The target is the bacterial putative NAD(P)H-dependent FMN-containing oxidoreductase YwqN.

Target sequence: MKVMVITGSPNKNGLTAACGEQAGLGAAHAGAEVYHVRLNDMNIGLCHACSGGWGTCRDEHYCQVQDDFQDLHATLKEMDGFVIVTPVYWGDMSESTKAFLDRLRRCEAFKKSGSFLSGKPFIIVAAAGGSGNGVMSCLSSMERFVDHNKGVKFDNLGVTRRNKEHKLKAIFESTKTMTEGIKESR

Starting binder sequence: GEEERLRLEAIRRARLYRKIDVYGGNKDPRAVLEGLLSPETLKNPKLRAAADKEFEKALKEREARKAAAQ

Computed backbone of the complex, before any changes:
């Protein structure tokens, strides 16, 4: 059983990283092989709007832009559940998170058989280090990605400086519970 | 052609292993790599050998980082 934790922060030691660590520990505690991907350690660029808008992403369901996205996309297909963690940048997800999710959605949007993401559980986490502003709008954008791919919205968590201690524990427990549910449905 | 594309894909998947943090569950790194490779790659000795070569590099790099961090 494989769970991927995806964090999209340039700060390796910040709140997003702490959230990702707790998500991974929760899944591992439930017996999962954990794959923690730090998007900012990857060479993942932007969509090129190939062929005037859509390229192999629409027609063949893989991105033709040569970088780490292609192999990460292939690796995602082997996962049973997902945790996506982003810092809140101005009420939305980080640049690295958005770039990744855009390229992923473009590959999955037109699959007639449905996305490999369909039916799989997701936990979405928005981490706001300051005032806590923008957590809800960030989670809303992340939820839309899950809904577009017909994923199962297992949980959503907003983390701020004020609720960090409590929410880190909640992330651990939520991911553990999600993973236990995957294991039992097998 | 198609065989070369599949070979390069297998190599890239093995190299991706250097950039992800894998833990929990099965502690055998070789079995973890096998779980990331496609069935087509697992069945083809040339694709598997190319992936194994890059995986060995990734394992050495991980061990060096762990040693340096202690």
């Amino acid at each position: 059983m494989k769970v991927m934790v995806i964090t999209g922060s340039p700060n390796k030691n910040g709140l997003t990283a702490a959230c990702g660590e707790q998500a991974g520990l929760g899944a591992a505690h439930a017996g999962a092989e954990v794959y923690h991907v730090r998007l900012n350690d990857m060479n993942i660029g932007l969509c090129h709007a190939c062929s005037g808008g859509w390229g192999t992403c629409r027609d063949e369901h893989y991105c033709q832009v040569q970088d780490d996205f292609q192999d990460l996309h292939a690796t995602l297909k082997e996962m049973d559940g997902f945790v996506i963690v982003t810092p809140v940048y101005w009420g939305d997800m980080s640049e690295s998170t958005k770039a990744f999710l855009d390229r992923l959605r473009r590959c999955e949007a037109f699959k007639k058989s449905g996305s490999f993401l369909s039916g799989k559980p997701f936990i979405i986490v928005a981490a706001a280090g300051g005032s806590g502003n923008g957590v809800m709008s960030c989670l809303s954008s992340m939820e839309r990605f899950v809904d577009h791919n017909k994923g199962v919205k297992f949980d959503n968590l907003g983390v701020t400086r004020r609720n960090k201690e409590h929410k880190l524990k909640a992330i651990f427990e939520s991911t553990k519970t999600m993973t236990e549910g995957i294991k039992e449905s097998r | 052609g198609e065989e070369e594309r599949l070979r390069l894909e297998a190599i890239r998947r093995a190299r991706l292993y250097r950039k992800i943090d894998v833990y929990g569950g099965n502690k055998d790194p070789r079995a973890v790599l096998e779980g990331l490779l496609s069935p087509e790659t697992l069945k083809n000795p040339k694709l598997r050998a190319a992936a194994d070569k890059e995986f060995e590099k990734a394992l050495k790099e991980r061990e060096a980082r762990k040693a340096a961090a202690q």

All structures and effects described here are predicted, and none rests on a binding measurement.

The first mutant is Ile20Leu + Gly25Ala. Binder Ile20 rests on target Tyr35 and Val37, and Gly25 forms a backbone hydrogen bond with target Ala32. Following these replacements, the complex shows impaired predicted binding. No reliable pose emerges, and neither replacement can be singled out.

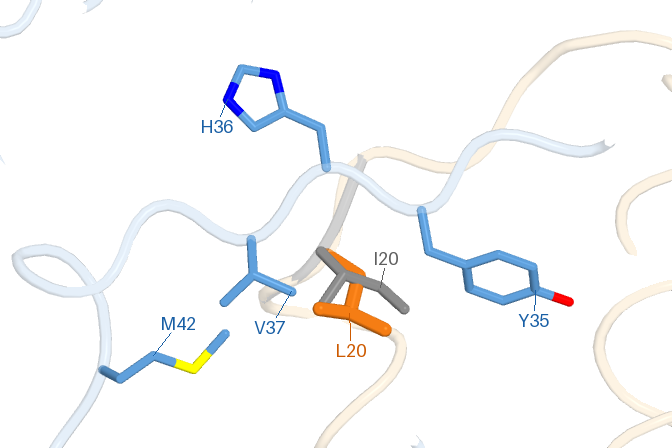
Ile20Leu near target Tyr35 and Val37, with the old side chain gray, the new one orange and target residues blue. Here and below, any dashes link polar atoms that lie close in one sampled model; only those that persist from model to model count as bonds in the text.

In Lys19Thr + Tyr23Arg, the original lysine contacts target Met42 and pairs with Asp68, while the tyrosine meets target Gly24, Ala28 and Val34. When both replacements are introduced, predicted binding is essentially unchanged. Thr19 only grazes Met42, but Arg23 keeps the backbone bond to Val34 and forms a salt bridge with target Glu21, so losses and gains may cancel.

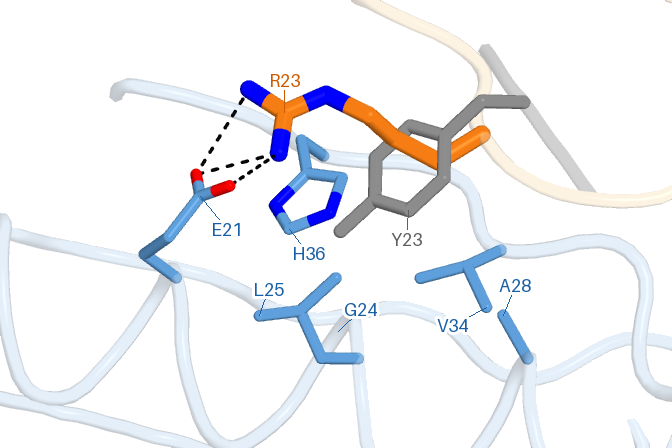
Tyr23Arg near target Glu21, Val34 and His36.

Lys19Tyr alone replaces the same lysine, beside target Met42 and Asp68. It makes for a far better predicted binder and is carried forward. Tyr19 lies against target Asp41, Met42 and Asp68 and hydrogen-bonds to Asp68. The ring probably offers broader packing while retaining a polar link to the acid.

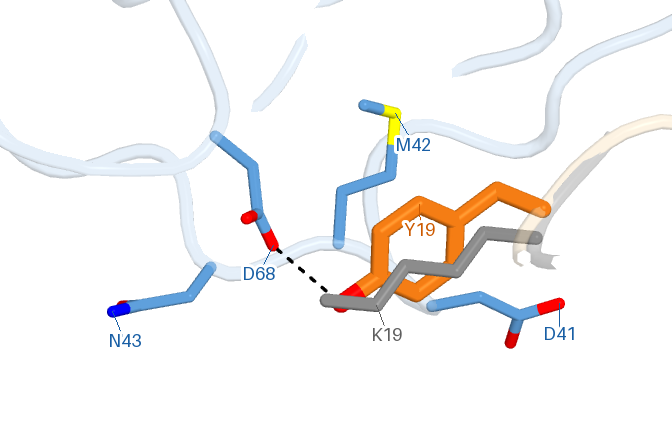
Lys19Tyr near target Asp41, Met42 and Asp68.

Arg12His alters a helical residue touching target Gln70 and Asp71. Following this replacement, the complex shows improved predicted binding, and the mutant becomes the best design so far. His12 keeps both contacts and adds a hydrogen bond to Asp71, suggesting that the compact ring is better placed to meet this acid.

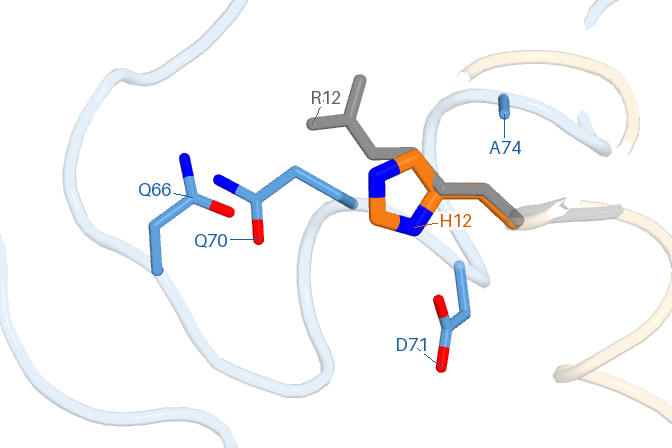
Arg12His near target Gln70 and Asp71.

The next mutant is Tyr23Val + Arg65Tyr. Binder Tyr23 now touches target Gly24, Leu25, Val34 and His36, hydrogen-bonding to the last two, and Arg65 pairs with target Asp41. When these replacements enter the best design so far, predicted binding is greatly weakened. The pose is uncertain. Valine cannot make a side-chain hydrogen bond and tyrosine lacks arginine's charge, but either change could be responsible.

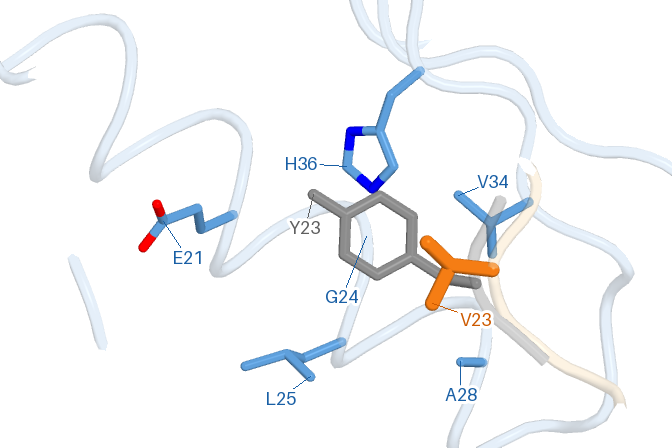
Tyr23Val near target Gly24, Leu25, Val34 and His36.

Leu37Gly changes a binder loop residue in marginal contact with target Glu78. The model yields a far worse binder. Gly37 has no persistent target contact, and binder Leu16 and Tyr23 lose interactions. Leucine's own contact hardly explains this; it may instead support the binder's shape, which flexible glycine could loosen.

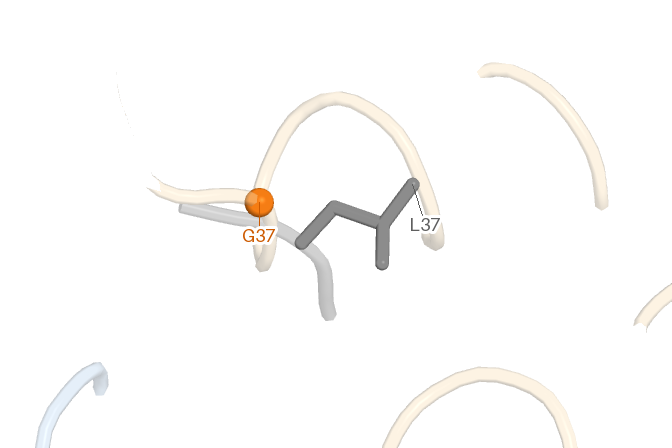
Leu37Gly, with no target residue close enough to be drawn.

Tyr19Gln replaces the ring that meets target Asp41, Met42 and Asp68. Following this change, computed binding is impaired. Gln19 retains only Met42, suggesting that a polar group without the ring's reach and surface is insufficient.

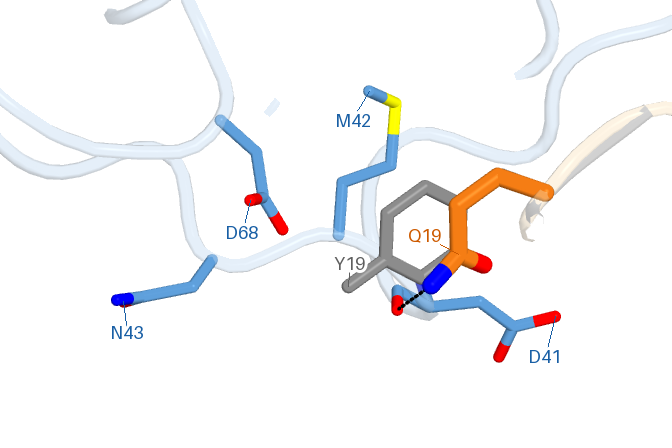
Tyr19Gln near target Asp41, Met42 and Asp68.

Asp21Glu lengthens a binder strand residue whose backbone hydrogen-bonds to target His36. When it is introduced, predicted binding stays about the same, and the replacement is not kept. Glu21 makes the same bond, which plausibly depends little on side-chain length.

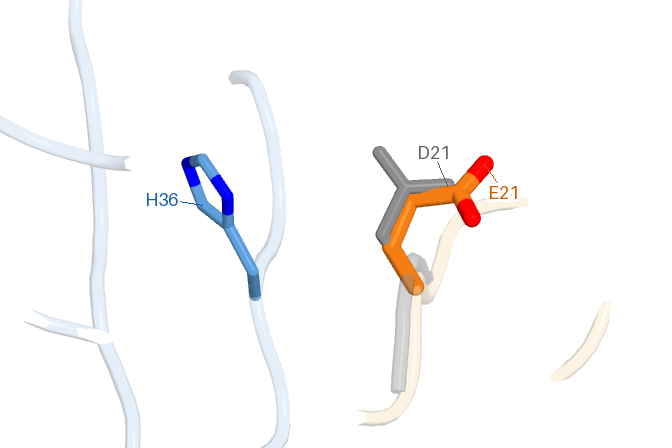
Asp21Glu near target His36.

Arg15Lys exchanges a residue that touches target Asp71 and forms a salt bridge with it. The result is an essentially unchanged predicted binder, which is not carried forward. Lys15 keeps the contact without the bridge, so that ion pair appears dispensable.

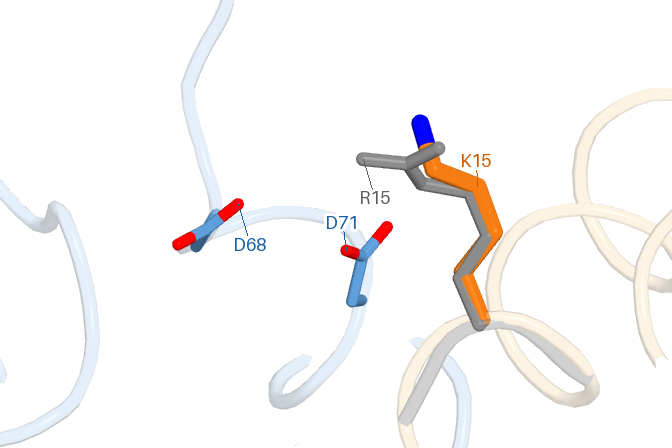
Arg15Lys near target Asp68 and Asp71.

Gly35Ala adds a methyl group where the binder backbone hydrogen-bonds to target Lys2. Following this replacement, modelled binding is about the same, and glycine stays. Ala35 preserves the bond, and the site seems to accommodate the methyl without benefit.

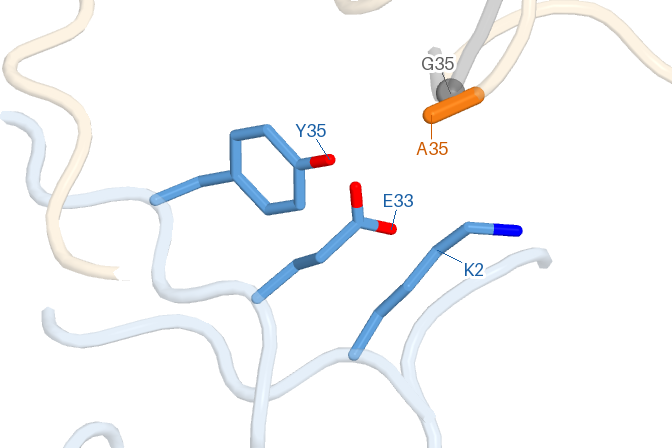
Gly35Ala near target Lys2, Glu33 and Tyr35.

In Arg18His + Leu37His, the arginine forms salt bridges with target Asp68 and Asp71, while the leucine brushes target Glu78. When both are replaced, predicted binding is greatly weakened. No dependable pose is found. Shorter, mostly neutral histidine may fail to bridge the acids, but position 37 has already proved sensitive by itself.

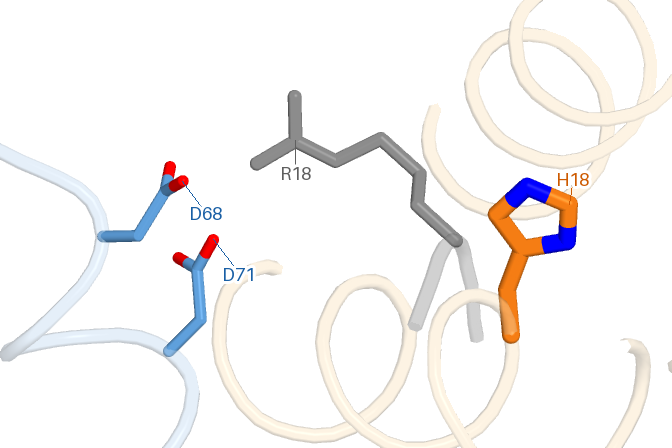
Arg18His near target Asp68 and Asp71, laid onto the earlier design's pose.

Arg13Thr replaces a side chain that contacts target Ala74, hydrogen-bonds to its backbone and pairs with Glu78. This makes for a far worse predicted binder. Its placement is unresolved, but threonine probably lacks the reach and charge to hold this part of the target helix.

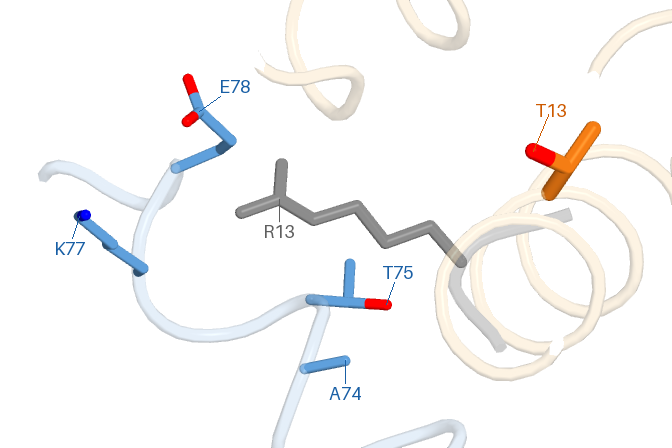
Arg13Thr near target Ala74 and Glu78, laid onto the earlier design's pose.

Ile20Val + Tyr23Glu alters the isoleucine on target Val37 and the tyrosine beside target Gly24, Leu25, Val34 and His36. Following these replacements, predicted binding improves, and both are carried forward. Val20 touches Tyr35 as well as Val37. Glu23 lies against Gly24, Leu25 and Ala28 and keeps the hydrogen bonds to Val34 and His36, while binder His12 gains one to target Tyr62. Smaller side chains may let the binder settle better, though their separate contributions are unknown.

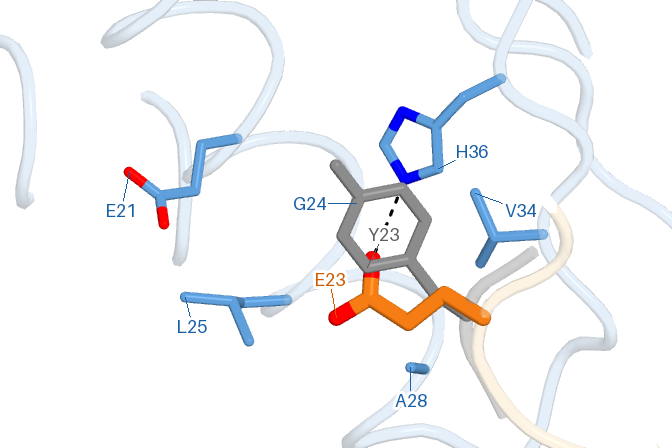
Tyr23Glu near target Gly24, Leu25, Ala28, Val34 and His36.

Tyr19Asp exchanges the ring beside target Asp41, Met42 and Asp68 for an acid. When it enters the best design so far, computed binding is greatly weakened. Asp19 touches only Met42 and sits near the like charge of Asp68, and binder Arg18 and Arg65 each lose a salt bridge. Repulsion probably compounds the loss of the ring.

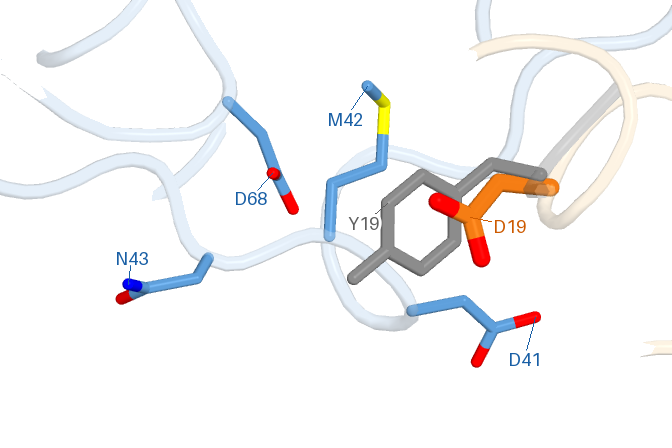
Tyr19Asp near target Asp41, Met42 and Asp68.

In Arg15Met + Asp21Val, the arginine contacts target Asp71 and the aspartate's backbone bonds to target His36. The pair makes for a far worse predicted binder. No convincing pose is obtained. Both positions tolerated replacements of like charge, so charge or polarity may matter at one or both.

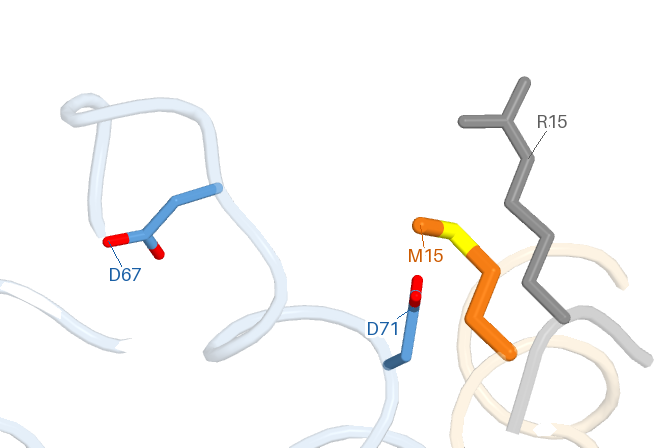
Arg15Met near target Asp67 and Asp71, laid onto the earlier design's pose.

Arg13His + Val22Leu changes the arginine spanning target Ala74, Thr75 and Glu78 and the valine on target Tyr35. Following these replacements, the complex shows impaired predicted binding. Leu22 still meets Tyr35. His13 keeps its neighbors and hydrogen-bonds to Thr75, but loses the Glu78 salt bridge and the Ala74 backbone bond. This fits a preference for arginine, although Leu22 may contribute.

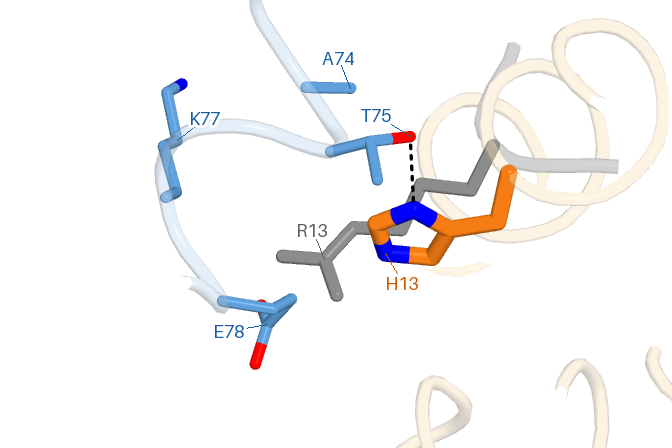
Arg13His near target Ala74, Thr75 and Glu78.

The best design overall carries Arg12His + Lys19Tyr + Ile20Val + Tyr23Glu. It is predicted to bind far better than the starting design, with a confidently modelled interface.

Final binder sequence: GEEERLRLEAIHRARLYRYVDVEGGNKDPRAVLEGLLSPETLKNPKLRAAADKEFEKALKEREARKAAAQ

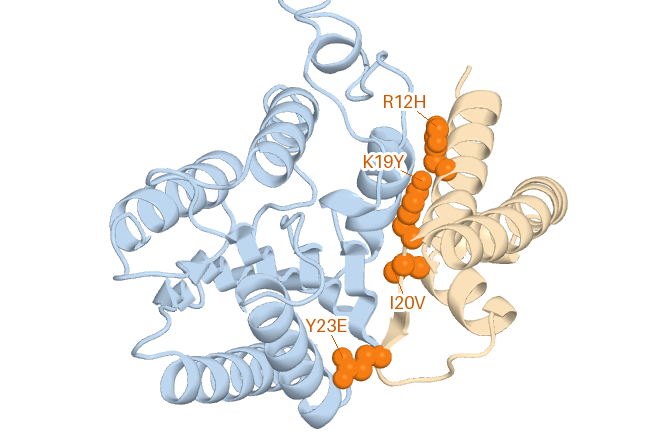
The final complex, with the target pale blue, the binder pale orange and side chains differing from the start as orange spheres.

The predictions favor a binder whose first helix covers the target's acidic surface. Position 19 does best with tyrosine, reaching Asp41, Met42 and Asp68. Position 12 favors histidine bonding to Asp71, and position 13 a long, positive arginine reaching Ala74 and Glu78. The modelled helix also places hydrophobic Leu16 against target Leu72 and Thr75, and Arg18 between Asp68 and Asp71, though neither was varied alone.

Beside this helix, the favored design pairs the backbones of binder residues 21 and 23 with target His36 and Val34. Valines at 20 and 22 cover target Tyr35, and glutamate at 23 hydrogen-bonds to His36. Like-charge exchanges at 15 and 21 and alanine at 35 are tolerated. The predictions argue against an acid at 19, a short neutral residue at 13, making both 15 and 21 hydrophobic, and replacing Leu37, which appears important despite scarcely meeting the target.